# Designing a minibinder against an MmcQ/YjbR family protein

The target is an MmcQ/YjbR family DNA-binding protein from an Acidimicrobiia bacterium. Its site spans strands and loops, combining aromatic side chains with positively charged arginines.

Target sequence: MTIESRRQRLIELAESLPEVTVEPGGDDNDHLGLSVRDRRFGWYLEDHHDDGVIALTCKAPPGVNTELADADPDRFFIPSYTGPRGWIGVRLDLNEVDWDHIDHLLEDAYRLTAPKSLVTQMEDNRPLP

Starting binder, 65 residues: SEFEERVREIMQSEDAVEEIMDVVQEAAVNGQDDRLKTIIELAKQAEGKPELQELAEELEESFEQ

Modelled complex:
């Protein structure tokens, strides 16, 4: 997938969640802030340095960030500043991206952030298998 | 500065830690190291707010790495 299609896939997954807003993160970068009811729960980060790295950072349940980063350090990382508060980083620029897992990470971040009424709405909107 | 005044006002709020983390996240993704240094210094000096002083230590560790 191209960089452009990975950005669009991330936006599609985020906007599928009730009342999520996706906004540019600043004047001179390609980052997107992910929020619900004015509460930031994630960032899409794109090439903010010369490295060309694409990543998602988002809230995760307690201990999950260190568990994932220890098990698969090529894919997961502990973000600066937010990592001590439980955020996880996942690379989106690798050859294969598990978009079902990304969707699950976004759903968990949303569940930790959104008001309970919106979480209930999200769970009611998700189709049964 | 205006940024310093804004940070000092935020530190007086009931939700100071959450609001400071929002400002930290914005500064970090935009590479604004001077703002991060300012936040850390002001949080260290927050009288009667041990949660902000603990936050300052966390932020300083990330900043130095």

All structures and binding changes here are computed by a model rather than measured.

In the starting binder, helix 2 lies across target W43, T82 and W87, while residues from helices 2, 3 and 4 surround target Y81. Binder E18, E26 and E58 form salt bridges with target R39, R40 and R85, respectively. Each variant is built on and compared with the current lead, initially this design.

## 1. Q25->Y, E58->D

This pair is predicted to be deleterious. On helix 2, Q25 hydrogen-bonds to target W43 and rests against T82 and W87; tyrosine trades these interactions for packing on target W43 and L45. On helix 4, the shorter D58 still pairs with target R85 but leaves P84. Either swap could be responsible.

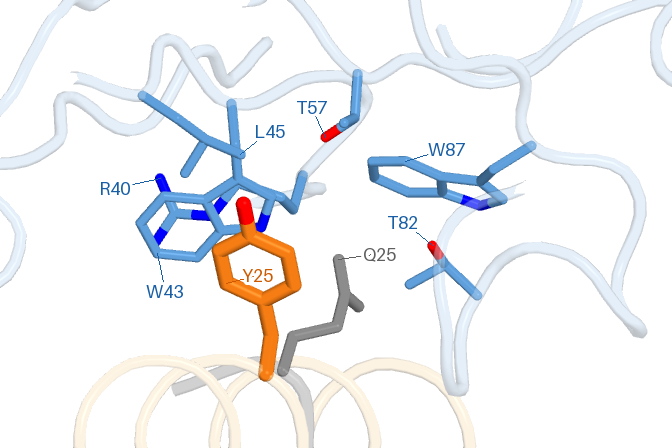
Q25->Y near target W43, L45 and W87, with the old side chain gray, the new one orange and target residues blue. These views use one predicted model apiece and draw its polar contacts as dashes; the text counts only contacts that most of the models share.

## 2. E18->Q, M21->W, D22->Q, Q25->I

Together, these helix 2 swaps are predicted to be strongly deleterious, and no reliable pose emerges. They remove the charge that pairs with target R39 and the amide that bonds to target W43. Tryptophan may also crowd the spot where M21 meets target T82 and R85.

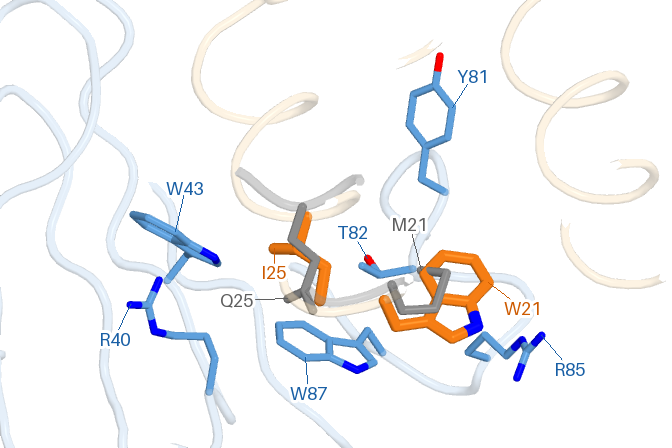
Q25->I and M21->W with target W43, T82, R85 and W87.

## 3. E18->T, L36->E

The prediction is strongly deleterious, and the binder cannot be placed with confidence. Threonine cannot reproduce E18's salt bridge to target R39. On helix 3, a charge replaces the leucine lying against target Y81, probably a poor match for that ring.

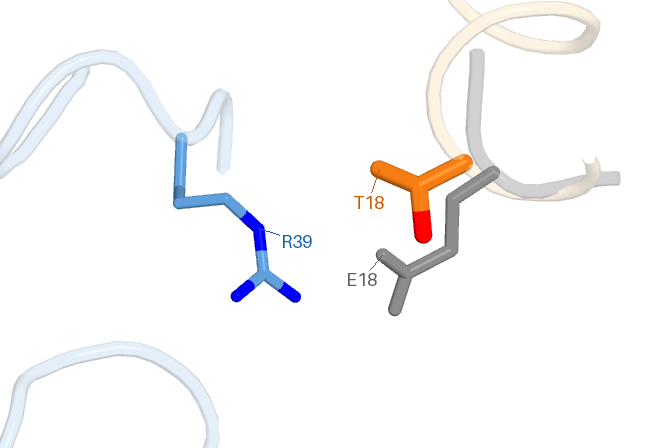
E18->T near target R39, with the variant laid onto the earlier pose.

## 4. V29->I, E58->Q

These swaps are predicted to be neutral, so the current lead stays. On helix 2, isoleucine keeps valine's contacts with target H31 and W43 and adds G26. Binder Q58 loses the salt bridge to target R85, and binder N30 loses its hydrogen bonds. Gains and losses may cancel, or each may be small.

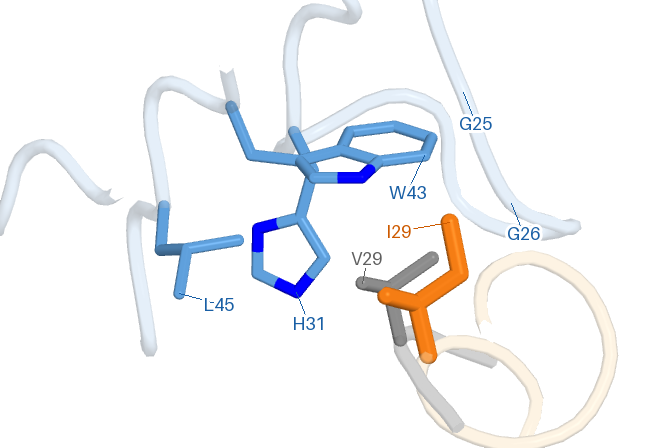
V29->I beside target G26, H31 and W43.

## 5. E18->P, E58->Y

This variant is predicted to be strongly deleterious and has no dependable pose. The acidic partners of target R39 and R85 disappear together, and proline, lacking a backbone hydrogen-bond donor, may disturb helix 2.

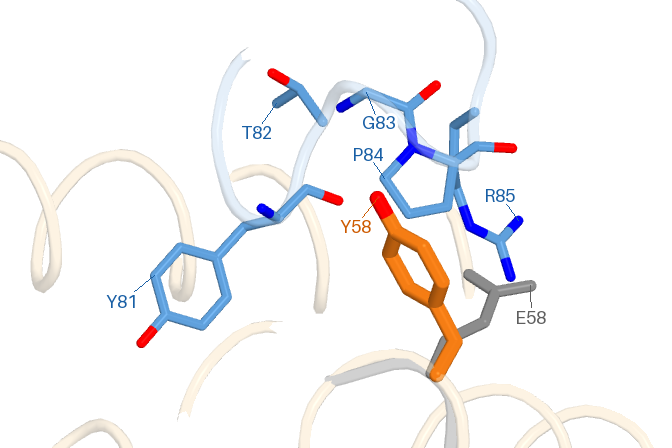
E58->Y near target P84 and R85, with the variant laid onto the earlier pose.

## 6. A28->I, V29->Q

A strongly deleterious effect is predicted. Binder I28 still touches target Y81, and Q29 gains a hydrogen bond to target H31. However, binder V24 leaves target Y81, and the hydrogen bonds to target W43 and G25 vanish. The larger side chains may keep helix 2 from seating closely.

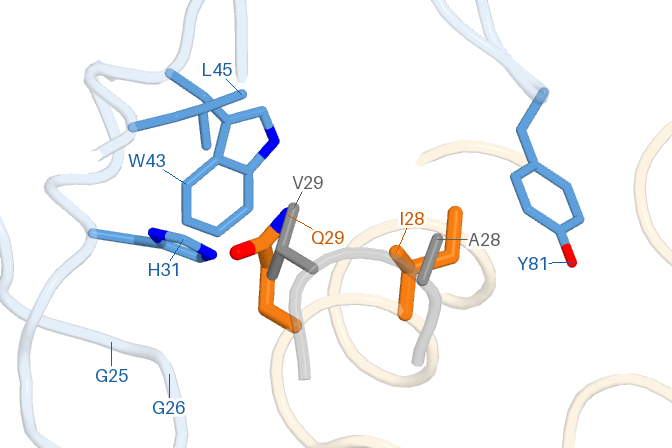
V29->Q and A28->I with target H31, W43 and Y81.

## 7. E18->K, D22->G, E26->N, L55->F

The combination is predicted to be strongly deleterious, leaving the binding mode uncertain. Helix 2 loses three acids facing target R39 and R40 and gains a lysine, which those arginines probably repel. Binder L55 only grazes target R85, so the role of its swap is unclear.

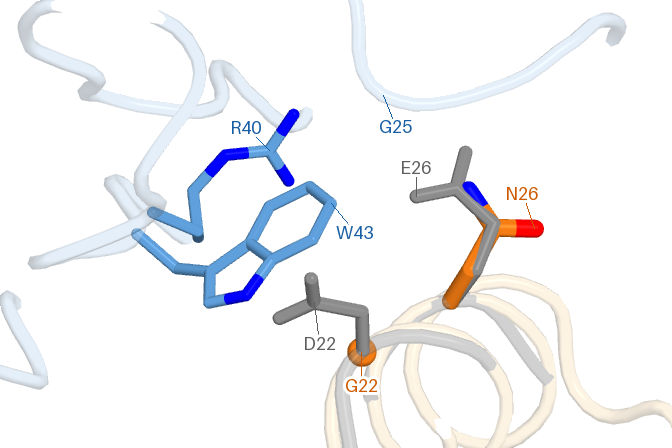
E26->N and D22->G near target R40 and W43, with the variant laid onto the earlier pose.

## 8. D22->E, E54->Q

This pair is predicted to be strongly beneficial and becomes the current lead. On helix 2, D22 scarcely reaches target R40. Glutamate, one methylene longer, lies against target R39 and R40 and hydrogen-bonds to the R40 backbone, although binder E18 loses its salt bridge. Position 54 has no lasting target contact before or after, so the extra reach is the likelier cause, though it is not tested alone.

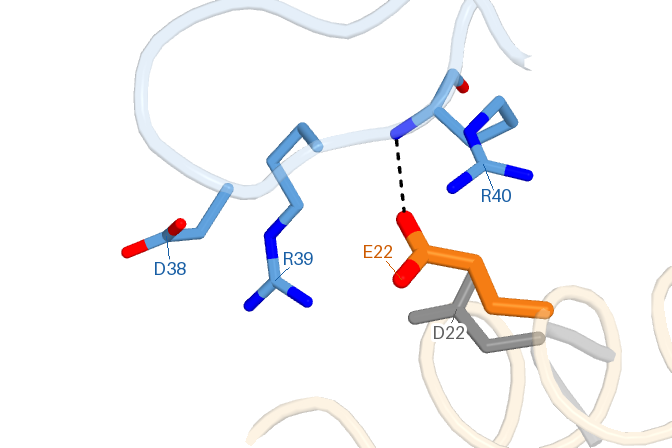
D22->E beside target D38, R39 and R40.

## 9. E19->T, E22->D, A28->L, E58->R

These swaps are predicted to be strongly deleterious, and the binder adopts a different pose. Positions 19, 22 and 58 all let go of the target's arginines, while residue 28 moves from target Y81 to R85. Lost charge pairing and added bulk could both drive the shift.

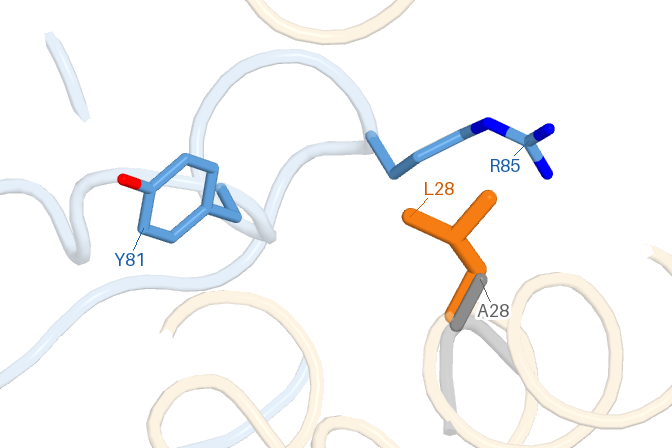
A28->L with target Y81 and R85, the old binder laid onto the new pose.

## 10. E22->D, S62->E

The predicted effect is strongly deleterious. Binder D22 forms a salt bridge with target R39 but loses the backbone bond to R40, again suggesting that reach matters. On helix 4, E62 preserves serine's contacts with target Y81, though its charge may carry a separate cost.

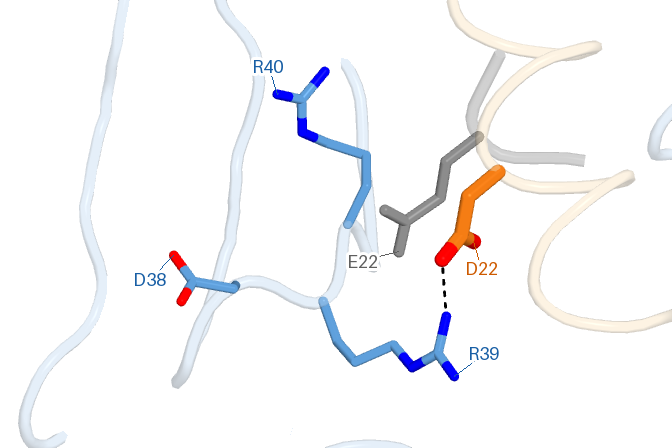
E22->D beside target D38, R39 and R40.

## 11. E22->Q, D33->R, A56->G, E64->D

This set is predicted to be beneficial, and all four swaps enter the current lead. Q22 keeps the bond to the target R40 backbone without a charge. Binder R33 only brushes target Y81, and G56 and D64 make no sustained target contact. Helix 4 gains packing, with L59 on target Y81 and S62 on target S80, which may explain the improvement, but no single swap can be credited.

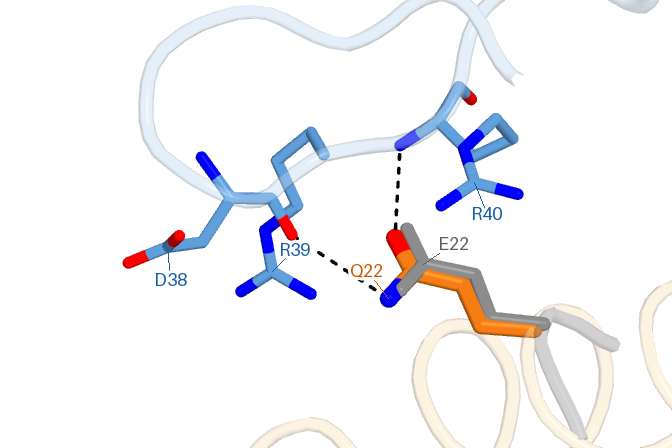
E22->Q beside target D38, R39 and R40.

## 12. M21->I, Q25->N, N30->E, E58->D

The model predicts a strongly deleterious result. Binder I21 loses target T82, and the shorter N25 no longer reaches target W43. Binder E30 exchanges hydrogen bonds with target G25 and N29 for one with G26, and comes near target D27, which probably repels it. Binder D58 retains the salt bridge to target R85.

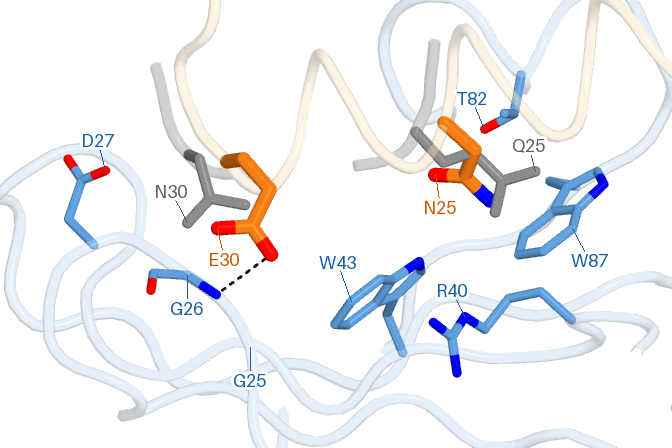
Q25->N and N30->E with target G26, D27, W43 and W87.

## 13. E19->S, A28->Q, L36->R, F63->V

This variant is predicted to be strongly deleterious. Binder Q28, R36 and V63 all touch target Y81, and R36 adds a hydrogen bond to it, while position 19 stays unengaged. Yet binder V24 loses that ring, and contacts with target R39 and N29 are also lost. Long polar side chains seem ill-suited to the pocket around the tyrosine.

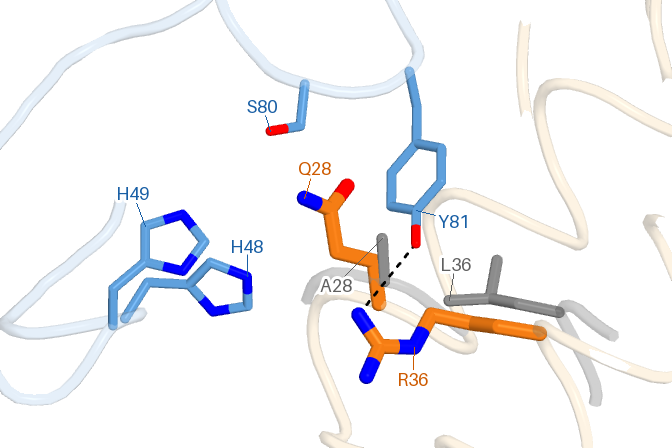
A28->Q and L36->R near target S80 and Y81.

## 14. A43->G, Q45->A

The pair is predicted to be neutral and is not kept. Neither helix 3 position engages the target before or after, and the contacts that shift elsewhere have no evident net effect.

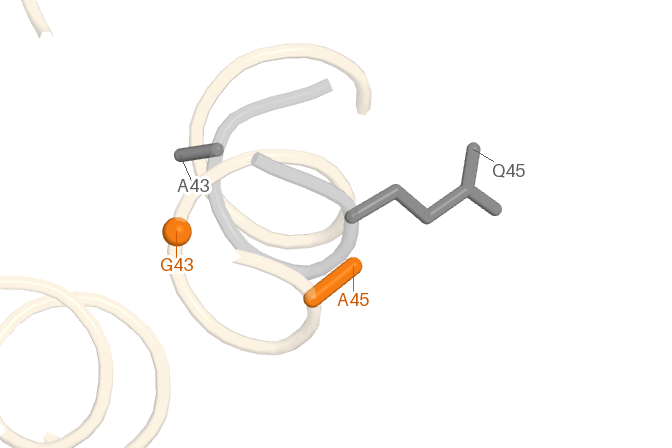
A43->G and Q45->A, with no target residue close enough to draw.

## 15. Q22->E, E41->D

The prediction is neutral, so the current lead retains Q22. Glutamate keeps the bond to the target R40 backbone and adds packing and a salt bridge to target R39; binder position 41 stays out of contact. This suggests that the backbone bond matters more than charge at position 22.

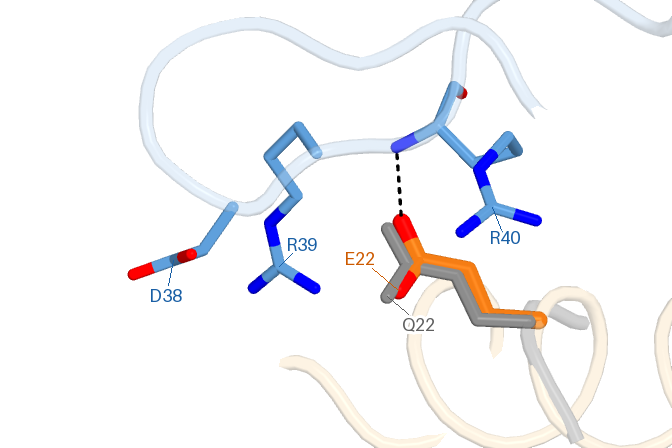
Q22->E beside target D38, R39 and R40.

## 16. Q25->G, E26->Y, V29->I, L36->W

Collectively, these are predicted to be strongly deleterious. Glycine gives up Q25's hydrogen bond to target W43 and most of its packing, while tyrosine forfeits the salt bridge to target R40. Binder I29 extends to target H31 and L45, and W36 stays on target Y81, but this apparently cannot compensate.

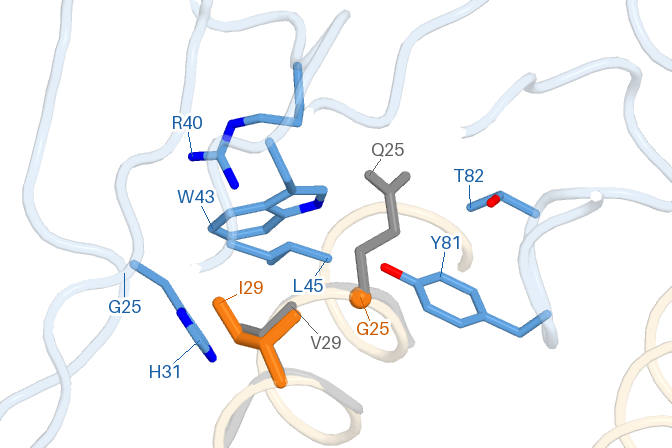
V29->I and Q25->G with target H31, W43, L45 and Y81.

## 17. Q45->A, F63->Y

These swaps are predicted to be neutral and are not carried forward. Position 45 remains off the interface, and either aromatic ring at position 63, on helix 4, only skims target Y81.

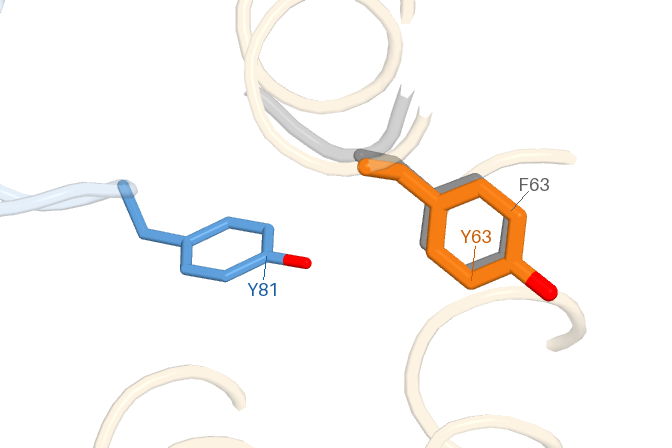
F63->Y near target Y81.

## 18. D34->A, F63->Y

A neutral effect is predicted, leaving the current lead unchanged. Position 34 on helix 3 makes no persistent target contact, and binder Y63 again sits at the fringe of target Y81.

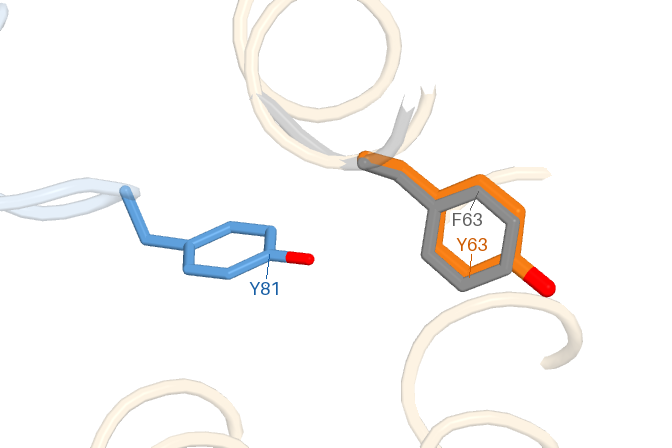
F63->Y shown with target Y81.

## What the target wants from a binder

The best design is variant 11, predicted to bind far better than the start. It carries D22->Q, D33->R, E54->Q, A56->G and E64->D, and its interface is modelled with confidence.

Final sequence: SEFEERVREIMQSEDAVEEIMQVVQEAAVNGQRDRLKTIIELAKQAEGKPELQQLGEELEESFDQ

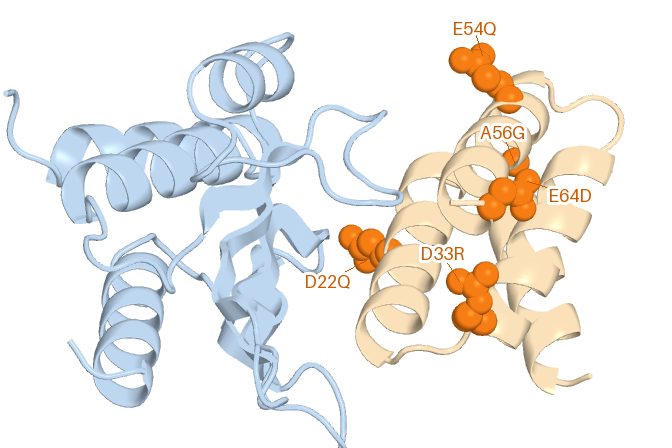
The final complex, with the target pale blue, the binder pale orange and side chains that differ from the start as orange spheres.

The predictions favor polar side chains of suitable length on helix 2: glutamine or glutamate at 22 to reach the target R40 backbone, glutamine at 25 for target W43, and asparagine at 30 for target G25 and N29. They also favor nonpolar packing, with binder V24, A28, L36 and L59 around target Y81, M21 on target T82 and R85, and valine or isoleucine at 29 on target W43. Binder S62 adds a hydrogen bond to the target Y81 backbone.

Acids complement the site's positive charge: binder D15, E18, E26 and E58 pair with target R39, K59, R40 and R85, respectively, although the last pairing is lost in a neutral variant.

Because the swaps come in groups, individual preferences are inferences. On that basis, the predictions favor avoiding shorter side chains at 22 and 25, bulk at 28, charge at 36, an acid beside target D27, and the removal of several arginine-facing acids at once.